A nanobody against a Maribacter HMA domain protein

The target is an HMA (heavy-metal-associated) domain-containing protein from an unclassified Maribacter, and the sequence may be just one domain of it. The site spans a strand near its C-terminus and a neighbouring helix. The binder is a 124-residue nanobody, and both chains are numbered sequentially rather than by an antibody scheme.

Target: MSNSILRQDVVEKNTSIEHNQRTSTAIVGIDGMACQEGCADKIGLNLQNTPGVIAAEVSYEKKEALVKFNPEVVSIAELESVITSTKVKTYVYSINSITIKE

Starting nanobody: QVQLVESGGGLVQAGDSLRVSCAGSGFFGSLLLLGWFRQAPGKEREFVASIIYSGSTLYADSVRGRFTISRDNAESMMYLQMNSLKPEDTAVYYCAASLTVTREPYKEERYSYWGQGTQVTVSS

Here is the predicted structure of the unmutated complex.
Amino acid sequence: MSNSILRQDVVEKNTSIEHNQRTSTAIVGIDGMACQEGCADKIGLNLQNTPGVIAAEVSYEKKEALVKFNPEVVSIAELESVITSTKVKTYVYSINSITIKE
Amino acid sequence: QVQLVESGGGLVQAGDSLRVSCAGSGFFGSLLLLGWFRQAPGKEREFVASIIYSGSTLYADSVRGRFTISRDNAESMMYLQMNSLKPEDTAVYYCAASLTVTREPYKEERYSYWGQGTQVTVSS
Repeated sequence: MSNSILRQDVVEKNTSIEHNQRTSTAIVGIDGMACQEGCADKIGLNLQNTPGVIAAEVSYEKKEALVKFNPEVVSIAELESVITSTKVKTYVYSINSITIKE
Repeated sequence: QVQLVESGGGLVQAGDSLRVSCAGSGFFGSLLLLGWFRQAPGKEREFVASIIYSGSTLYADSVRGRFTISRDNAESMMYLQMNSLKPEDTAVYYCAASLTVTREPYKEERYSYWGQGTQVTVSS
């Protein structure tokens, strides 16, 4: 609660700025997806709905997610959890690699 | 840029404990993979232990049960607690790190950043 109020105060005082929060980009290798429409798109939707995620693109063809996020709001471990806990039928998703882009 | 500096090495007796530390700078929290390697005189550098962003660890068989790796992102530190030291543990200990975590964290080529090393000597 109090952190949210402080952040809103900062935003209200800086009406002319783009969002000045830090952003980070991760490339996450994902095993277990069976198609774009069922698996990859669902994982993408769940990532996009995660607080702190600015953008997420999940590709079945590349077997990876490209995630832009605010590391002060969401962690790599939380992003991993969103991917691995996504429910589509009986599919099991796991992560084989993560790379942080500077 | 990331810079890594080891400290805490020294001369100890067999059976003693020693903690070596690795201080990081720059974007330490983005270092998804951290590890310790060691090189004894006349030998190739070998894997000791690794820890990833989730806290999951891996140890070389020769040190499992005696050594504990840990990380403290708030302080930009990684540690290696070495208990029950043996003369065979004598080596220069290197901390290493990567922005990438993938399979086989025991391989040197996974690591992009390296410290200069700290000497640990265990006498009989």

At the start, the binder's CDR3 loop runs along the target strand, its Leu99 and Val101 making backbone hydrogen bonds with target Ile100 and Ile98. CDR1 rests on the same strand, and Tyr53 in CDR2 reaches the helix.

Every structure and outcome here comes from computational prediction, not from an experiment. Each variant is compared with the reference, the best design so far, and takes its place only by ranking higher.

1. What happens when Phe27Met, Ser30Asn, Leu32Phe and Tyr53Trp are made together? The predicted effect is strongly negative. In the reference, Phe27 lies against target Glu102, Ser30 and Leu32 meet the strand's isoleucines, and Tyr53 covers the helix. The variant cannot be placed reliably. Larger rings at 32 and 53 may crowd the site, but no single replacement can be blamed.

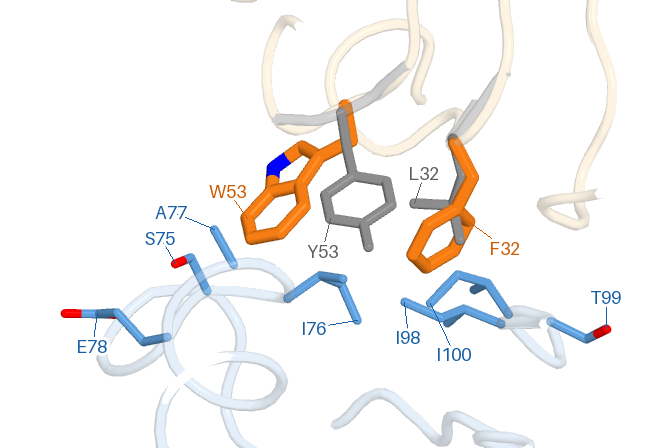
Tyr53Trp and Leu32Phe overlaid on the reference pose near target Ile76, Ile98 and Ile100, with old side chains gray, new ones orange and target residues blue. Throughout, dashed lines are the polar contacts of just the one model drawn; only those that persist from model to model count as bonds in the text.

2. How do Phe27Tyr, Ser30Asn and Tyr53Leu fare? They rank far lower, with no dependable pose. Tyr53 packs against target Ile76, Ala77, Glu80 and Ile98 and hydrogen-bonds to Glu80. Leucine offers neither its flat ring nor its hydroxyl, though the CDR1 replacements may also contribute.

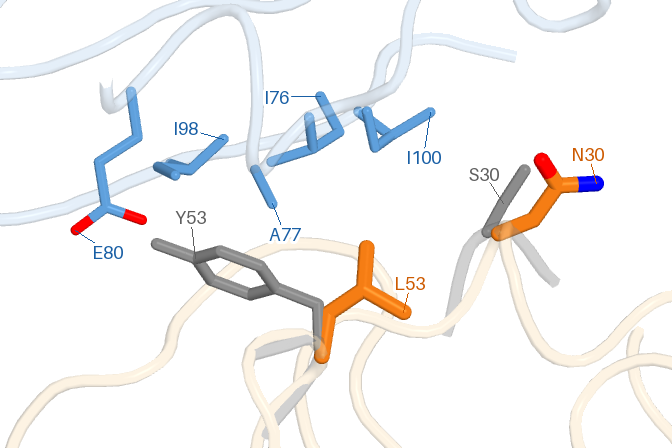
Tyr53Leu and Ser30Asn overlaid on the reference pose beside target Ile76, Glu80 and Ile100.

3. What does Ser54Asn do in CDR2? The modelled interaction gets stronger, and this variant becomes the reference. Serine has no lasting contact, whereas the longer asparagine just grazes target Glu80. Binder Leu32 also gains packing on target Ile76, and Leu99 on target Ile100, so the benefit may come from a closer overall fit.

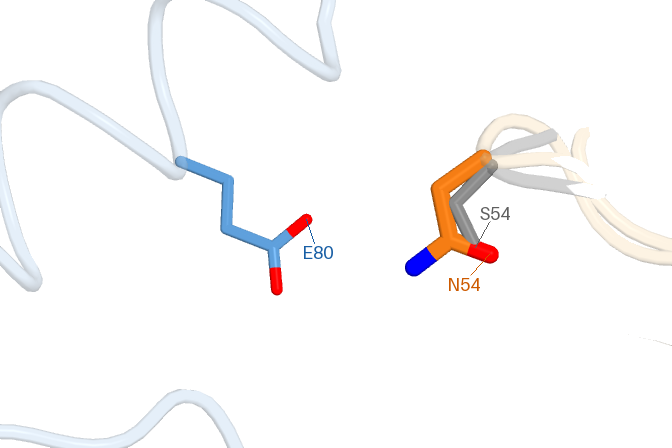
Ser54Asn beside target Glu80.

4. And Ser30Arg, Asn54Ser and Pro105Lys together? The predicted effect is negative. Arg30 still meets target Ile100, but gives up serine's hydrogen bond to target Glu102 and brings a positive charge near target Arg22. Ser54 no longer reaches the helix, Lys105 stays clear of the target, and the packing gained with Asn54 disappears. Binder Arg103 finds a salt bridge to target Asp31, evidently too little to compensate.

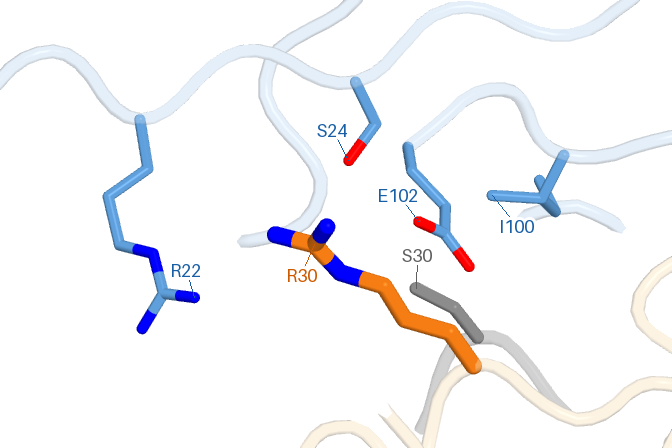
Ser30Arg among target Arg22, Ile100 and Glu102.

5. What follows from Leu32Ile, Tyr53Leu, Thr100Ala and Arg103Thr? The modelled interaction gets much weaker, and the binder finds no clear position. The set reshapes Leu32 against the target's isoleucines, removes the Tyr53 ring and deletes the hydroxyl of Thr100, which hydrogen-bonds to target Thr99. Arg103 only brushes target Asn96 in the reference. Their separate costs are unknown.

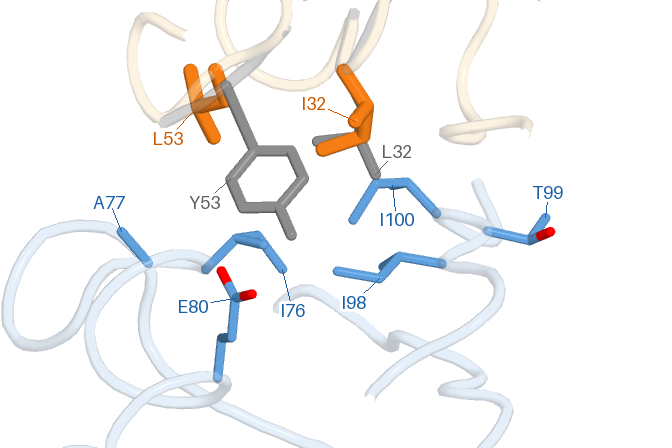
Tyr53Leu and Leu32Ile overlaid on the reference pose near target Ile76, Glu80 and Ile98.

6. What about Leu32Phe on its own? It ranks far lower. Leu32 in CDR1 nestles against target Ile76, Ile98 and Ile100, while the phenylalanine variant has no reliable pose. Both side chains are hydrophobic, so the likely problem is a ring too broad and rigid for this space.

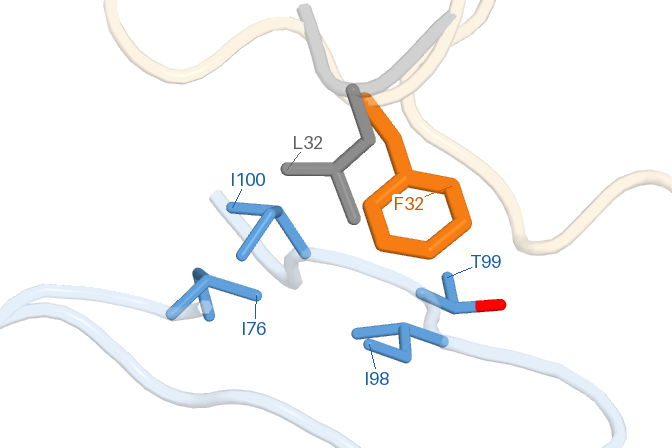
Leu32Phe overlaid on the reference pose among target Ile76, Ile98 and Ile100.

7. How does Asn54Arg compare? The predicted effect is sharply negative. Asn54 sits at the fringe of target Glu80, where arginine could in principle form a salt bridge, yet no convincing complex emerges. Its length may be hard to accommodate; a nearby opposite charge does not guarantee a good fit.

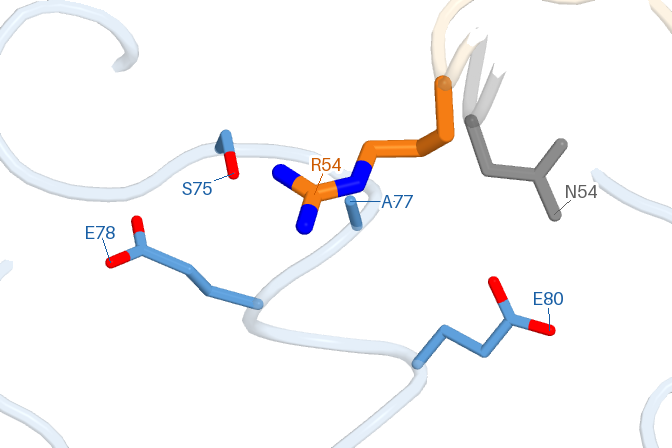
Asn54Arg overlaid on the reference pose near target Ala77, Glu78 and Glu80.

8. What comes of Ser30Phe, Leu99Ile and Thr100Ile? This variant ranks far below the reference, and its placement is uncertain. Ser30 and Thr100 lose the hydroxyls that can bond to target Glu102 and Thr99, while position 99 gains a branch next to the backbone that pairs with target Ile100. Any of these could outweigh the added hydrophobic surface.

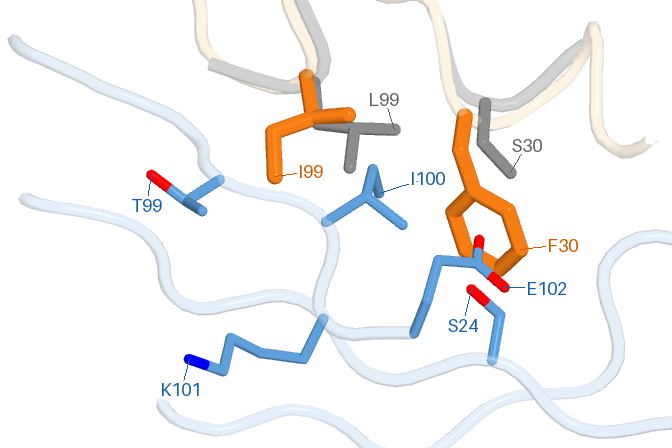
Ser30Phe and Leu99Ile overlaid on the reference pose near target Ile100 and Glu102.

9. What does Val101Thr change in CDR3? The modelled interaction becomes much weaker. Threonine is nearly valine's shape, keeps the backbone pairing with target Ile98 and even adds a hydrogen bond to that residue's backbone. However, valine's packing on Ile98 is gone, as is the hydrogen bond from binder Thr102 to the backbone of target Asn96. Nonpolar contact appears to be worth more here than an extra polar bond.

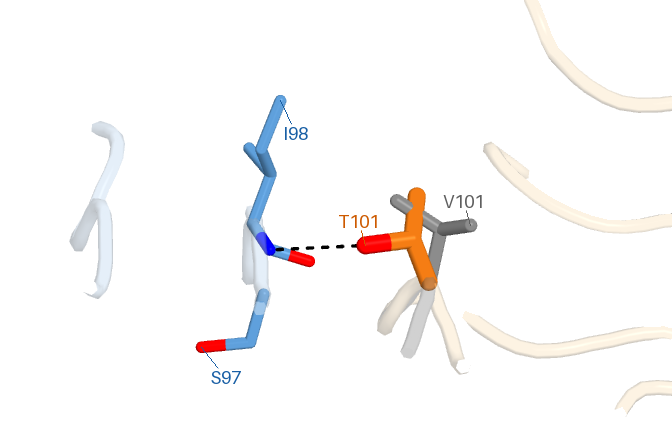
Val101Thr beside target Ser97 and Ile98.

10. How does the design respond to Gly29Asp, Leu99Arg and Ser112Asp? The predicted effect is positive, and all three carry into the new reference. Asp29 forms a salt bridge with target Arg22, where glycine had no stable contact. Arg99 retains the backbone bond and packing at target Ile100, and its charged tip pairs with target Glu102. Asp112 stays off the interface, and Leu32 slips away from target Ile76. Charge matching plausibly helps, though no replacement is isolated.

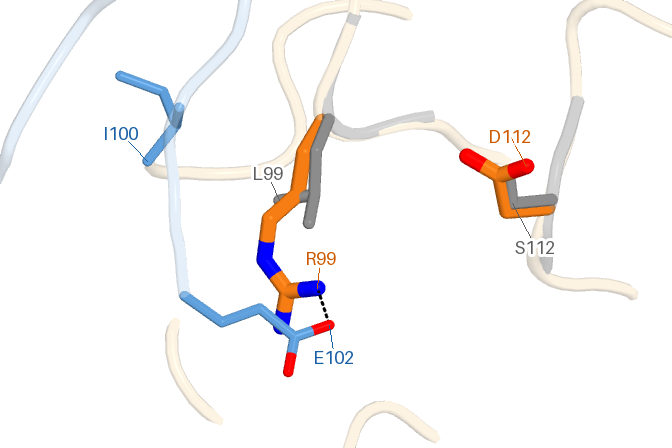
Leu99Arg and Ser112Asp, with target Ile100 and Glu102.

11. What is the effect of Asn54Asp? The ranking is essentially unchanged, so Asn54 stays. Aspartate puts a negative charge near target Glu80, and Tyr53 stops packing on that residue. Both look unfavorable, and the contacts do not explain why they cost so little.

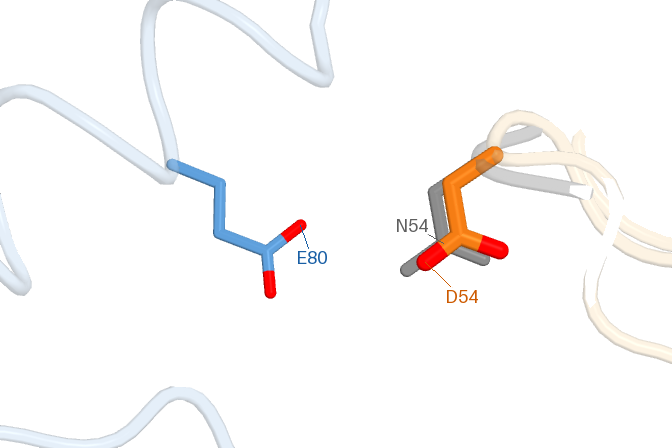
Asn54Asp beside target Glu80.

12. Where do Arg99Leu, Val101Ile and Thr102Ser leave the design? It ranks much lower, without a trustworthy pose. Leucine cannot pair with target Glu102, isoleucine adds bulk against target Ile98, and serine drops a methyl group beside target Ser97. Earlier designs dock with Leu99, so suspicion falls more on the other two replacements, or on the combination.

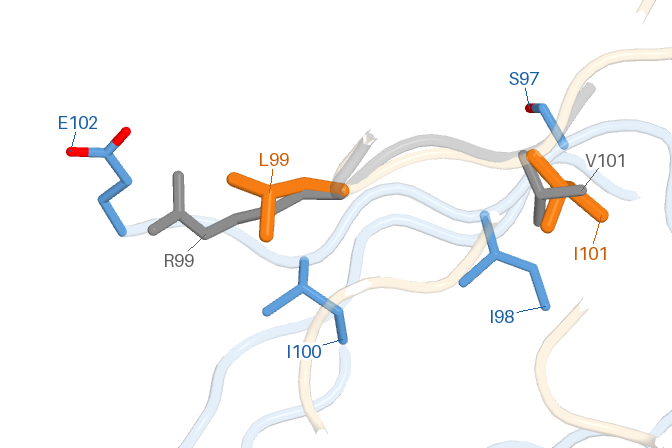
Arg99Leu and Val101Ile overlaid on the reference pose along target Ile98, Ile100 and Glu102.

13. What if Phe27Asp, Tyr53Met and Val101Asn are combined? The predicted effect is heavily negative, and no settled complex appears. Phe27, which now rests against target Arg22, loses its ring, as does Tyr53 over the helix. Asparagine puts a polar group against target Ile98, which recalls Val101Thr, although the causes here are entangled.

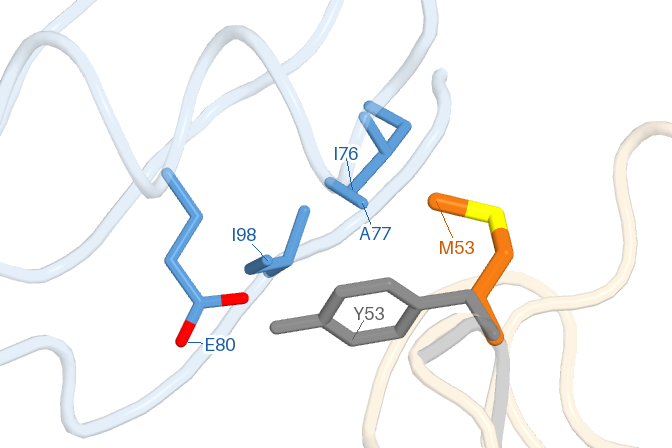
Tyr53Met overlaid on the reference pose near target Ile76, Ala77, Glu80 and Ile98.

14. And Asp29Asn, Asn54His and Val101Asn? The modelled interaction gets far weaker, leaving the pose unresolved. Asn29 lacks the charge that pairs with target Arg22, and His54 brings a ring to the edge of target Glu80. Position 101 again turns polar against target Ile98, a plausible but unproven culprit.

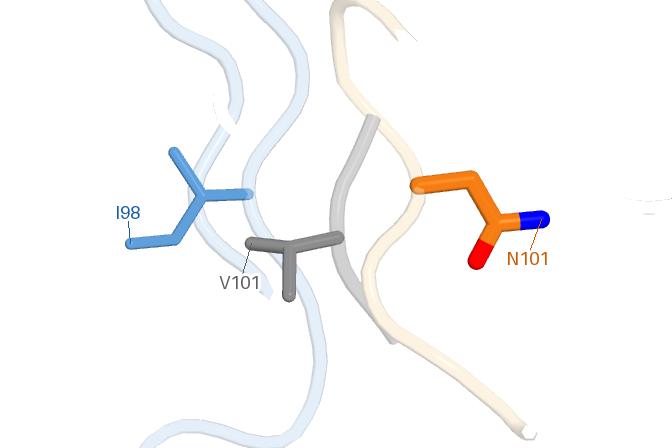
Val101Asn overlaid on the reference pose beside target Ile98.

15. How does Leu32Glu fare alone? It falls far down the ranking and yields no credible pose. Leucine packs on target Ile98 and Ile100, which offer a carboxylate nothing in exchange for the water it would shed. Together with Leu32Phe, this suggests that the position needs both nonpolar character and the proper shape.

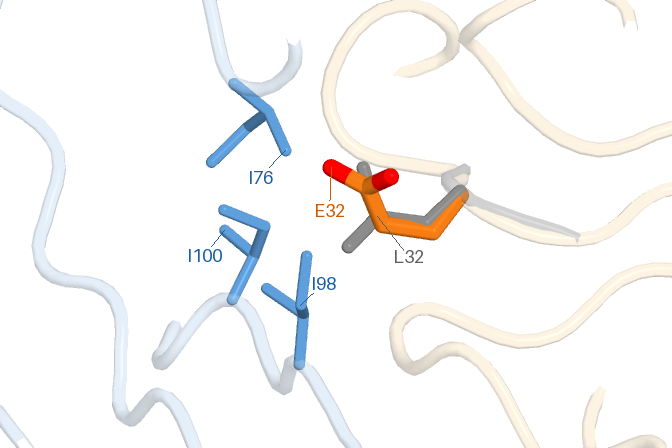
Leu32Glu overlaid on the reference pose among target Ile76, Ile98 and Ile100.

16. What does Tyr53Asn do by itself? The predicted effect is strongly negative, with no secure placement. Asparagine can donate a hydrogen bond, but is probably too short and polar to cover target Ile76, Ala77 and Ile98 while reaching Glu80. This variant shows directly how much the modelled interface depends on Tyr53.

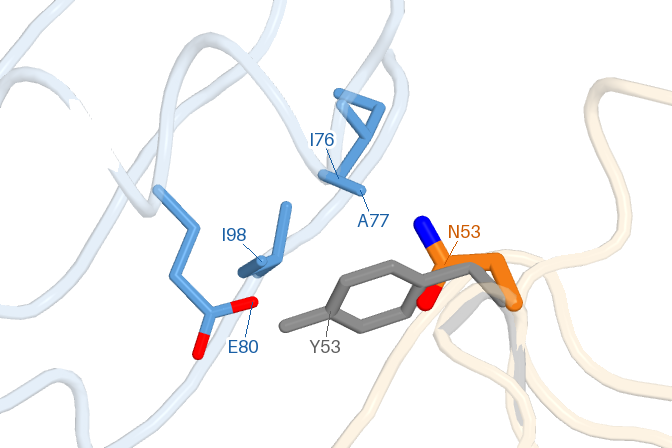
Tyr53Asn overlaid on the reference pose near target Ile76, Ala77, Glu80 and Ile98.

17. What results from Asp29Ser, Gly55Asp, Arg99Leu and Arg110Glu? The predicted effect is neutral, and the reference stays. The salt bridges to target Arg22 and Glu102 vanish, Leu99 keeps only its backbone bond, and positions 55 and 110 remain out of contact. The pose shifts, letting binder Arg103 pair with target Asp31, hydrogen-bond to Ser94 and pack on Asn96. These contacts may offset the losses, suggesting that the charged pairs are interchangeable to a degree.

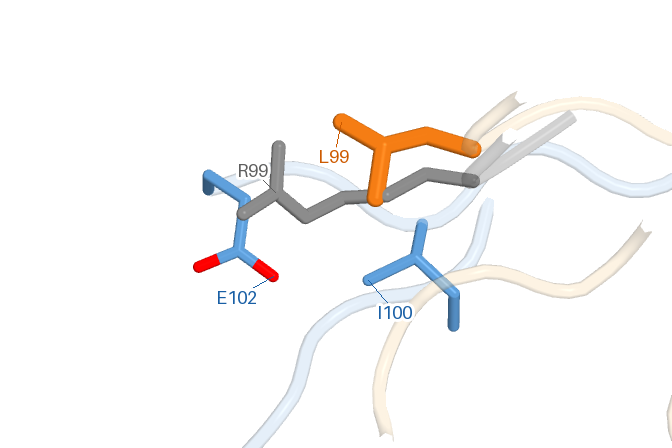
Arg99Leu beside target Ile100 and Glu102.

18. How do Leu58Ile, Pro105Arg, Tyr106Val and Arg110Lys compare? The modelled interaction gets much stronger, and the variant becomes the reference. None of these positions holds a contact with the target, before or after. Elsewhere, Leu32 regains target Ile76, Asn54 hydrogen-bonds to target Glu80, and Arg103 forms a salt bridge with target Asp31, while Thr102 loses its bond to target Asn96. The replacements may reposition the loops, but their individual roles are unclear.

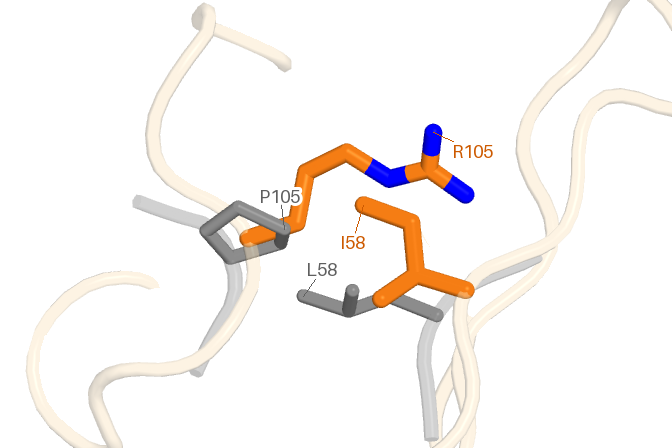
Leu58Ile and Pro105Arg, with no target residue near enough to be drawn.

This last variant is the best overall, ranking far above the start with a confidently predicted interface. It carries Gly29Asp, Ser54Asn, Leu58Ile, Leu99Arg, Pro105Arg, Tyr106Val, Arg110Lys and Ser112Asp.

Final nanobody: QVQLVESGGGLVQAGDSLRVSCAGSGFFDSLLLLGWFRQAPGKEREFVASIIYNGSTIYADSVRGRFTISRDNAESMMYLQMNSLKPEDTAVYYCAASRTVTRERVKEEKYDYWGQGTQVTVSS

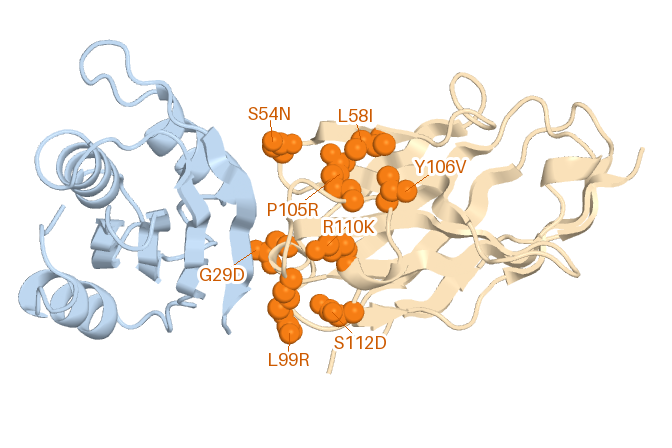
The whole final complex, with the target pale blue, the binder pale orange and side chains that differ from the start as orange spheres.

The predictions favor a binder that pairs its backbone with the target strand at binder positions 99 and 101 and covers the hydrophobic patch of target Ile76, Ile98 and Ile100. That core prefers leucine at 32, valine at 101 and tyrosine at 53, whose ring packs on the helix and whose hydroxyl can bond to target Glu80.

Around the core, the predictions favor polar partners: Asn54 for target Glu80, Thr100 for target Thr99, Asp29 for target Arg22, and Arg103 for target Asp31. Arg99 lies along target Ile100 and Glu102, while Phe27 and a small Ser30 complete the CDR1 edge. Support for most of these comes from grouped replacements, and the salt bridges appear more negotiable than the core. Positions outside the interface can matter too.

The modelled interface argues against a bulky ring or a negative charge at 32, a small polar residue at 53, a polar one at 101, and arginine at 54 or, less certainly, at 30.